Designing a helical minibinder against a bacterial DUF4258 protein

The site on this bacterial DUF4258 domain-containing protein posed a problem of mixed chemistry. Its helices and strands presented aromatic and aliphatic side chains alongside several arginines, so a binder had to cover nonpolar surface while accommodating charged neighbors. All structures here were computed, and every gain, loss or retention of binding was likewise a calculation rather than a measurement.

Target sequence: MKTSPHFEYSVLKNHTEANHTEWIEAVLRNPVATEVQNDGRIKHWGYIAEVQRYMRVVTLEDRETVLTVFFDRNFGRRARRGTS

Starting binder: SPEDEADDRELIKQLRFAAEYVNEEVAEIRAAGLSSEEERKLLEELRRDFISFTQDILEALAEDLQ

Predicted starting complex, target first:
Amino acid sequence: MKTSPHFEYSVLKNHTEANHTEWIEAVLRNPVATEVQNDGRIKHWGYIAEVQRYMRVVTLEDRETVLTVFFDRNFGRRARRGTS
Amino acid sequence: SPEDEADDRELIKQLRFAAEYVNEEVAEIRAAGLSSEEERKLLEELRRDFISFTQDILEALAEDLQ
């Protein structure tokens, strides 16, 4: 993957919970859902079994340059409510 | 819930680090001795990158604040 300066500083360098390159790459490789934003950026969601949470990975249009990564509790909540 | 609070703390932590990055980069750019045009260009790129990083984080927090 490629990274942006803010992502490198705020996630990777400062060892946040989302600082797991292997998880981020797994989400990009096989997302359970994607969404294209109006500005062309792409949201990817994947389930991370180690922590039992969904991770959102936001990239540029190339699907390679990672801009933002965090655990998206709202996606997990929507997924659970969406199954009746 | 405890899980929601933990997720919120992570989002806020990332926003704090992003603000620290901007603060440090602004100081470095201003100290670099660049032309006014190049300095303005770098500061605008920094601003754009900050907005790009924080956009989805702020969206997620807005739902939590309802």

The binder approached the site with two helices. Each variant was made from, and compared with, the best design so far, called the parent. All mutations were in the binder.

Variant 1. Binding under E10T+S52E was predicted to be severely impaired. In the parent, E10 hydrogen-bonded to target T16 and the backbone of target E17, while the S52 backbone bonded to target R41. Threonine shortened the reach of the first position and glutamate added charge at the second. No reliable complex emerged to separate their effects.

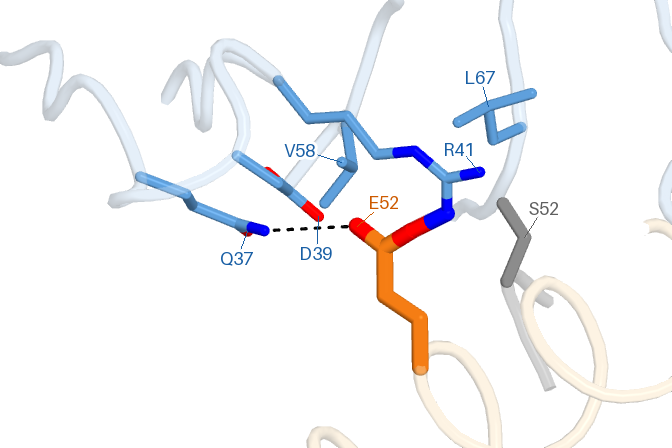
S52E near target Q37, D39 and R41, with the old side chain gray, the new one orange and target residues blue. In every panel, a dashed line is a polar contact in that particular model; a bond that most other predictions lack is treated as absent in the text.

Variant 2. The predicted outcome of E20D+Y21I was a strongly destabilized complex. E20 had hydrogen-bonded to target Y9, and Y21 had rested against target P5, H6 and Y9. A shorter acid and the loss of a flat ring may have loosened this patch, although the variant's placement was too uncertain to tell.

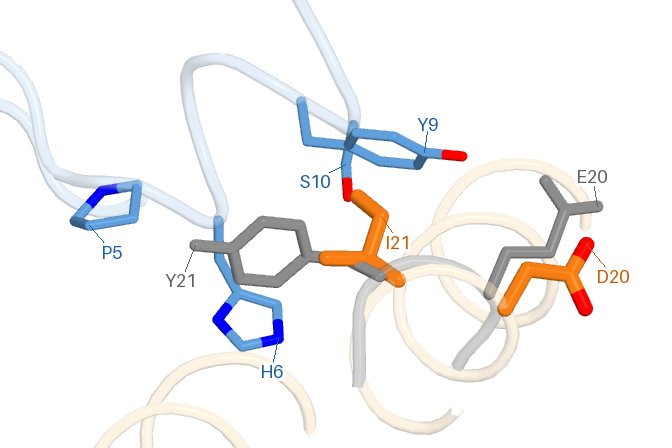
Y21I and E20D, overlaid on the parent's pose, beside target P5, H6 and Y9.

Variant 3. Q14R+E20D was a computed loss for binding. Q14 had touched target V11 and hydrogen-bonded to the backbone of target V69, in a space that might not accommodate a longer, charged arginine. However, E20D was again present, and no dependable binding geometry was found.

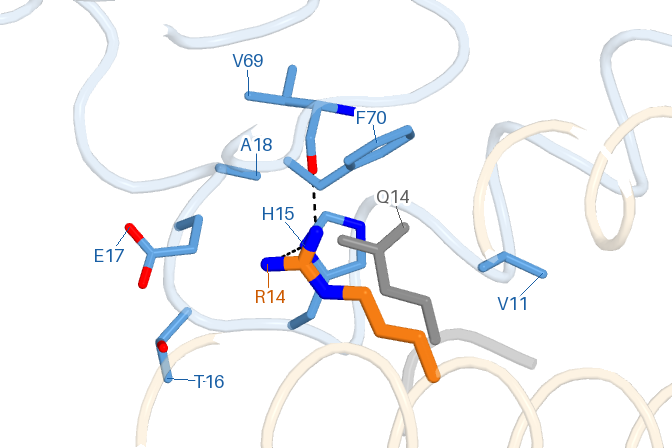
Q14R among target V11, T16 and V69.

Variant 4. E3Y+E63H was likely a major setback in the modelling. E3 had no lasting target contact, whereas E63 hydrogen-bonded to target N74. Removing two acids may have weakened attraction to this arginine-rich site, but the variant could not be docked with confidence.

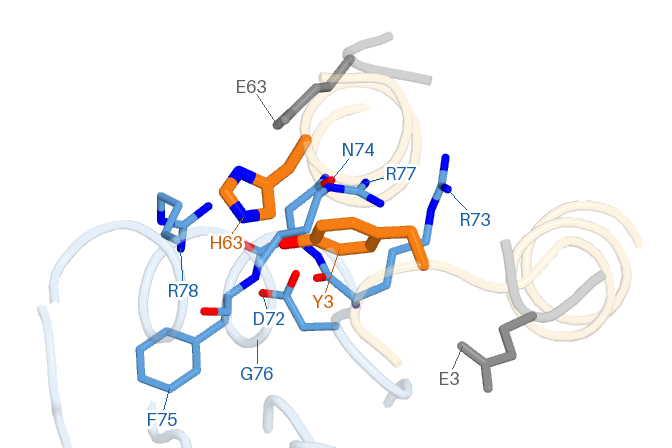
E63H and E3Y, overlaid on the parent's pose, with target R73, N74, R77 and R78.

Variant 5. Binding under V22H+D64A was predicted to be improved. V22 had only grazed target H6, whereas histidine both lay against it and hydrogen-bonded to it. Binder L46 and D49 also gained contacts with target H6 and P5, respectively. Alanine gave up the salt bridge from D64 to target R73, and binder E24 lost its bond to target Y9. A better enclosure of H6 plausibly outweighed these losses, though neither mutation was tested alone. This variant became the parent.

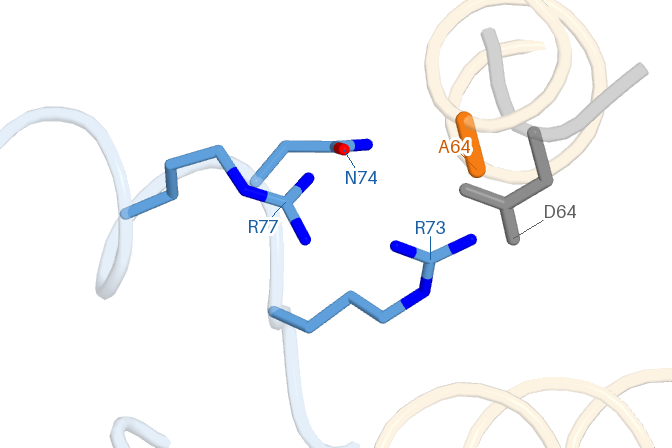
D64A beside target R73, N74 and R77.

Variant 6. The computed outcome of E20P+D49T was a less stable complex. Proline, which tends to disrupt helices, lost the hydrogen bond to target Y9. D49 had touched target P5 and H6 and bonded to both the side chain and backbone of H6. Threonine reached target L67 but kept only the side-chain bond. Either change could have been costly.

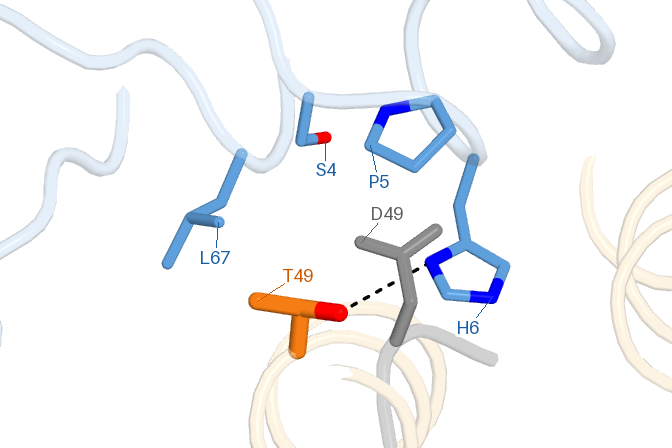
D49T with target S4, P5, H6 and L67.

Variant 7. F17L+F53V was a predicted loss for binding. Leucine retained target Y9, S10 and N14 but no longer reached T16. F53 had spanned target H6, F7, S10, V11 and T68, while valine touched only H6, L67 and T68. Binder H22 also lost its bond to target H6. The smaller side chains probably left the interface underfilled.

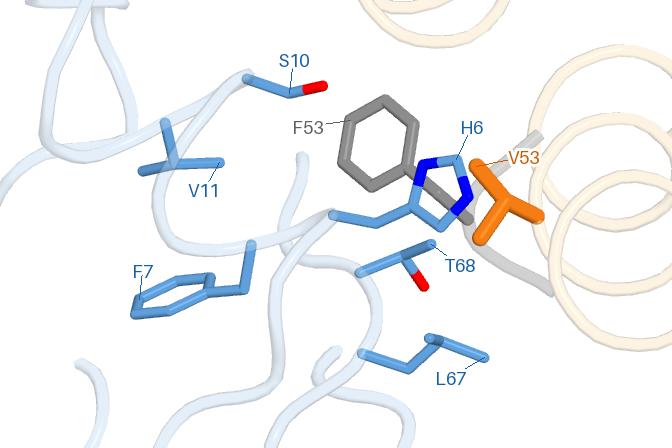
F53V among target H6, F7, S10, V11, L67 and T68.

Variant 8. L11Y+S52K was likely a setback, according to the calculation. Tyrosine kept leucine's contact with target F70 and added a hydrogen bond to the backbone of target F71. Lysine preserved the backbone bond to target R41 but brought positive charge near it. Meanwhile, binder H22 and D49 lost packing against target H6 and P5, so the added bond came with costs elsewhere.

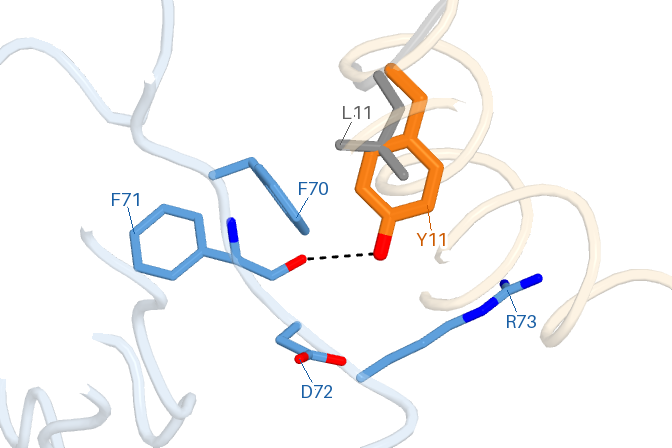
L11Y beside target F70 and F71.

Variant 9. Binding under L46M+E63D was predicted to be roughly preserved. Methionine lay against target H6 as leucine had. E63 had touched target N74 and formed a salt bridge with target R78, whereas the shorter aspartate only brushed N74. That bridge therefore seemed dispensable. The parent was retained.

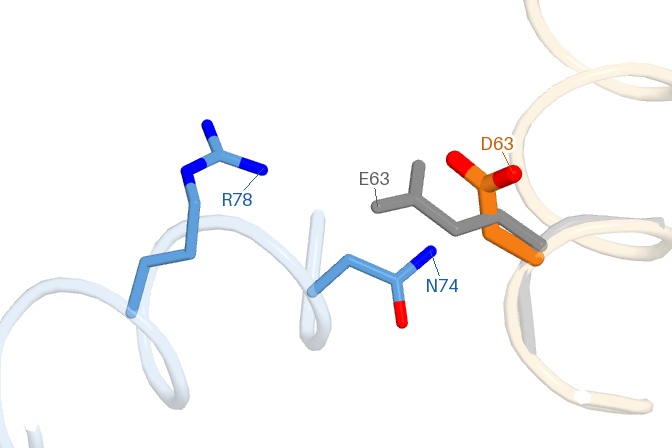
E63D with target N74 and R78.

Variant 10. The modelled outcome of Y21H+Q55E was marked destabilization, with no trustworthy arrangement of the complex. Histidine offered a smaller, more polar ring to target P5, H6 and Y9, which may have suited that surface poorly. Glutamate also placed a charge where Q55 had hydrogen-bonded to target R41, so the cause remained ambiguous.

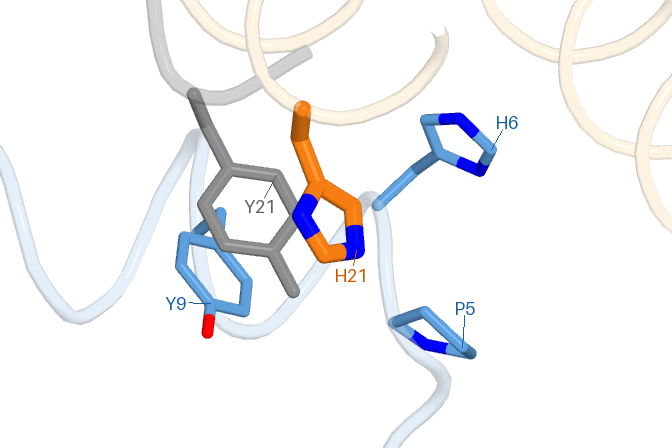
Y21H against target P5, H6 and Y9.

Variant 11. E20V+F53L was a large predicted loss for binding. Valine could not reproduce the bond from E20 to target Y9. Leucine kept position 53 hydrophobic but lacked the broad ring that had stretched between target F7 and T68. Without a credible model of the complex, either explanation was conjecture.

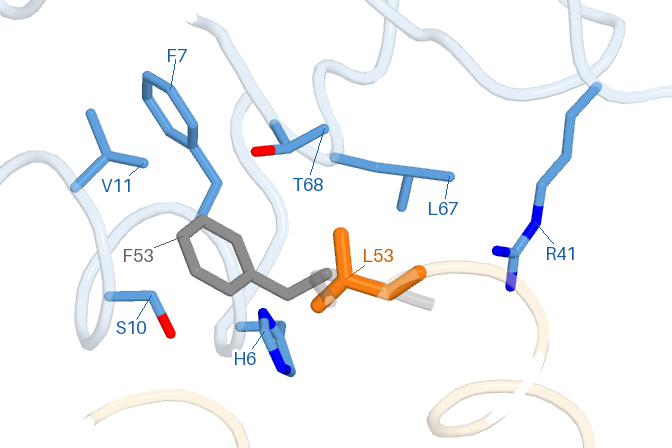
F53L among target H6, F7, S10, V11 and T68.

Variant 12. S52A+D56I was likely a setback for modelled binding. Alanine lost the backbone bond to target R41. Isoleucine kept contact with target V58 and F70 and added L67 and T68, but forfeited the salt bridge to target R56, which binder E63 took up. The extra nonpolar contact apparently did not repay the disturbed polar interactions.

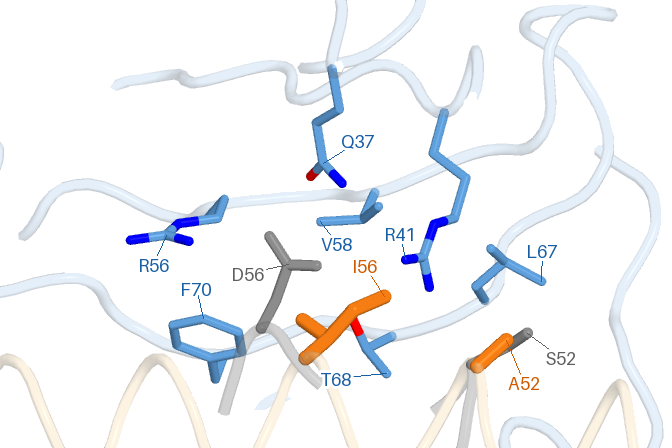
D56I and S52A with target R41, R56, V58, L67, T68 and F70.

Variant 13. Binding under D7W+E20V was computed to be about preserved. Tryptophan exchanged a salt bridge with target R53 for packing against R53 and F71, and valine scarcely reached target Y9. Because E20V was tolerated here, F53L became the likelier cause of the loss in variant 11. The parent stayed.

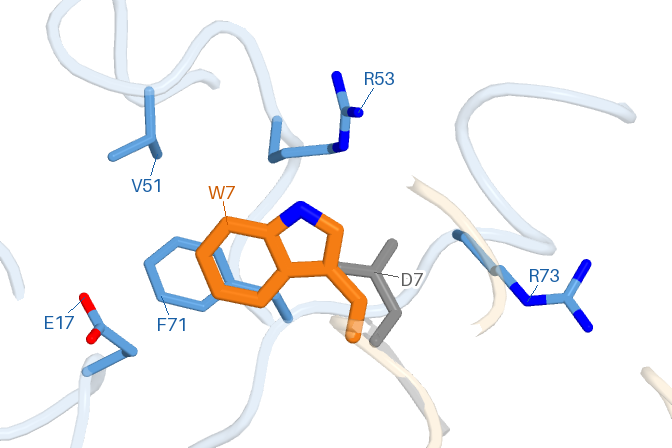
D7W beside target R53 and F71.

Variant 14. The predicted outcome of F17Y+F50Y was a more stable complex. Y17 covered target Y9, S10, N14 and T16 just as phenylalanine had, and Y50 remained against target H6. Hydroxyl groups might suit these partly polar surroundings, but the unchanged contacts did not explain the gain. Both mutations passed into the new parent.

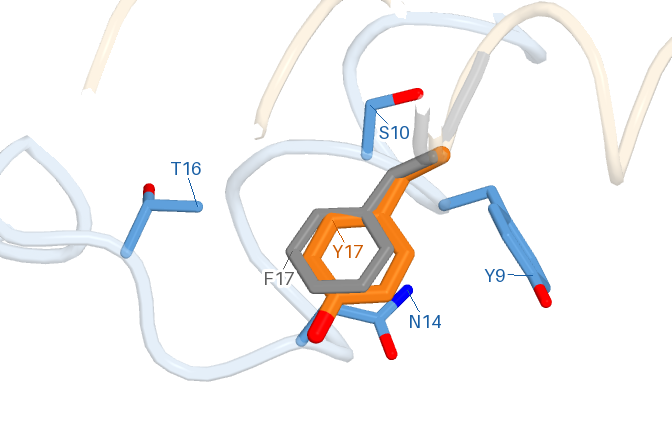
F17Y against target Y9, S10, N14 and T16.

Variant 15. Y21F+S52L was essentially binding-neutral in the prediction. Phenylalanine kept the contacts with target P5, H6 and Y9, suggesting that the ring mattered more than its hydroxyl. S52 had hydrogen-bonded to target R41 and touched target L67, and leucine simply packed against both. Neither mutation was kept at this step.

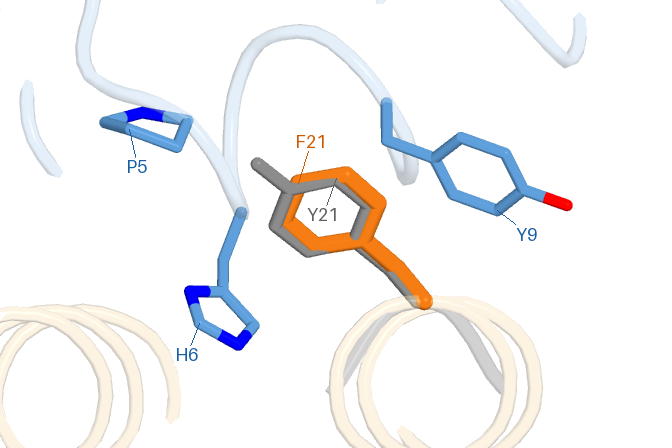
Y21F against target P5, H6 and Y9.

Variant 16. L46M+F53Q was likely a severe setback, and the calculation gave no convincing complex. L46 had lain against target H6, a role methionine had filled in variant 9. Suspicion thus fell on glutamine, which put a flexible polar amide where F53 had met target F7, V11 and their neighbors.

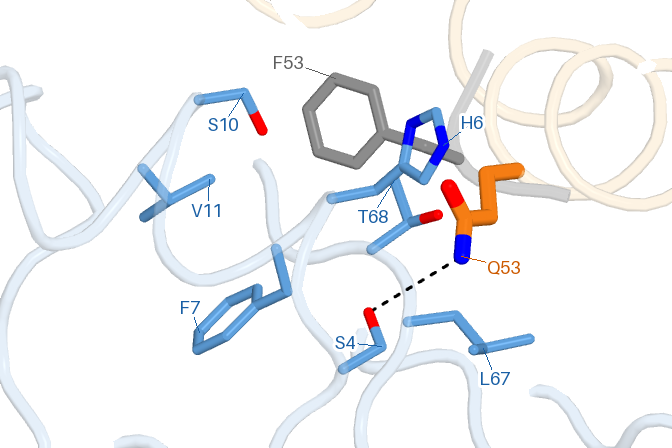
F53Q among target H6, F7, S10, V11 and T68.

Variant 17. Binding under A18L+Q55R was predicted to be greatly impaired. A18 sat close enough to target S10 for a backbone hydrogen bond, so leucine may have been too bulky. Q55 had only skimmed target Q37, D39 and R41, and arginine could have repelled R41. No well-defined complex was available to check either idea.

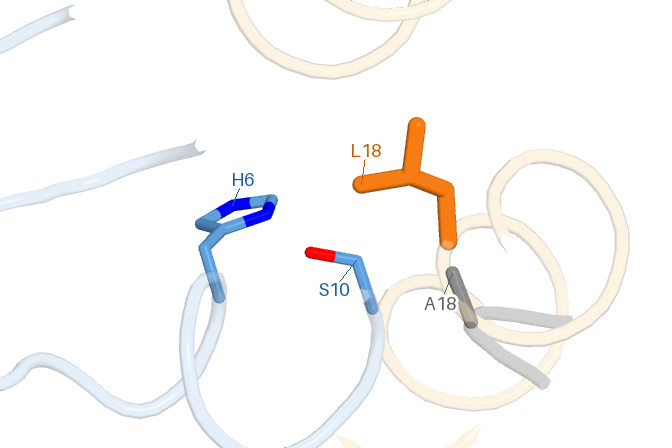
A18L beside target H6 and S10.

Variant 18. The computed outcome of Y21F+A60G was a stabilized complex. F21 again covered target P5, H6 and Y9. Glycine largely relinquished alanine's contacts with target F70 and N74. Elsewhere, binder D4, E10 and Q14 gained hydrogen bonds to target R73, T16 and S10, respectively, while binder D56 lost its salt bridge and F53 loosened from target V11 and T68. Given variant 15, removing the methyl group may have let the helices settle differently, although A60G was never isolated. Both mutations were kept.

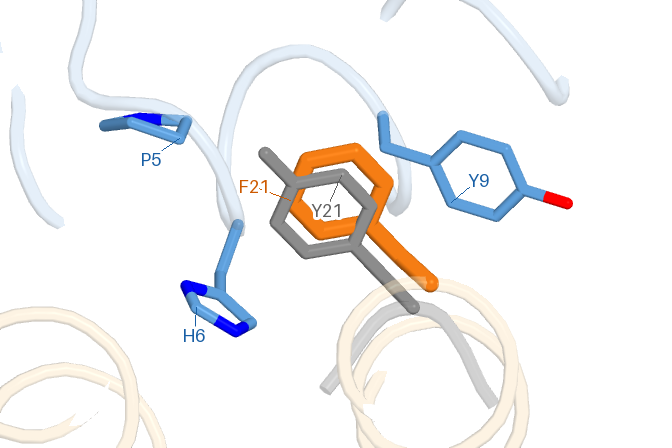
Y21F with target P5, H6 and Y9.

Variant 18 was the best design overall, with a confidently modelled interface and far better predicted binding than the start. It carried F17Y+Y21F+V22H+F50Y+A60G+D64A.

Final binder: SPEDEADDRELIKQLRYAAEFHNEEVAEIRAAGLSSEEERKLLEELRRDYISFTQDILEGLAEALQ

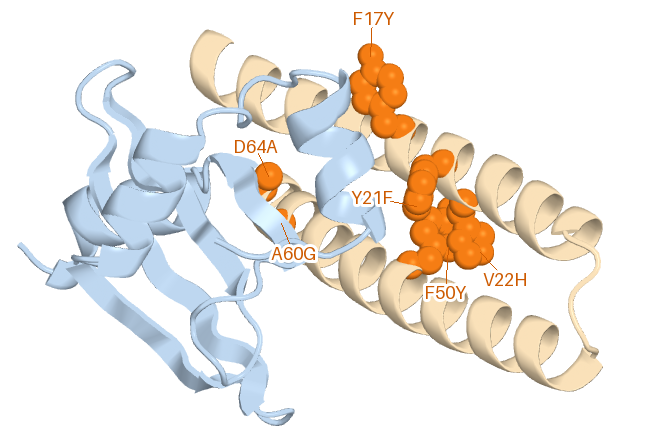
The final complex, with the target pale blue, the binder pale orange and side chains that differ from the start as orange spheres.

For this target, the predictions favored an aromatic center: phenylalanine at binder position 53 against target H6, F7, S10 and T68, tyrosine at 17 across target Y9, S10, N14 and T16, and phenylalanine or tyrosine at 21 over target P5, H6 and Y9. The favored designs surrounded target H6 with binder H22, L46, D49 and Y50, and covered target F70 with binder L11 and I57. They had small residues at 18, 60 and 64, and kept binder E10 and Q14 for hydrogen bonding.

At the edges, binder D4, D8 and E59 remained paired with target arginines and a lysine, while the salt bridges from positions 7, 63 and 64 appeared negotiable. The predictions disfavored variants that removed the ring at 53, replaced the six-membered ring at 21, enlarged 18, put aspartate or proline at 20, or added charge at 52 or 55. Because mutations always came in pairs, these preferences were inferences from combinations.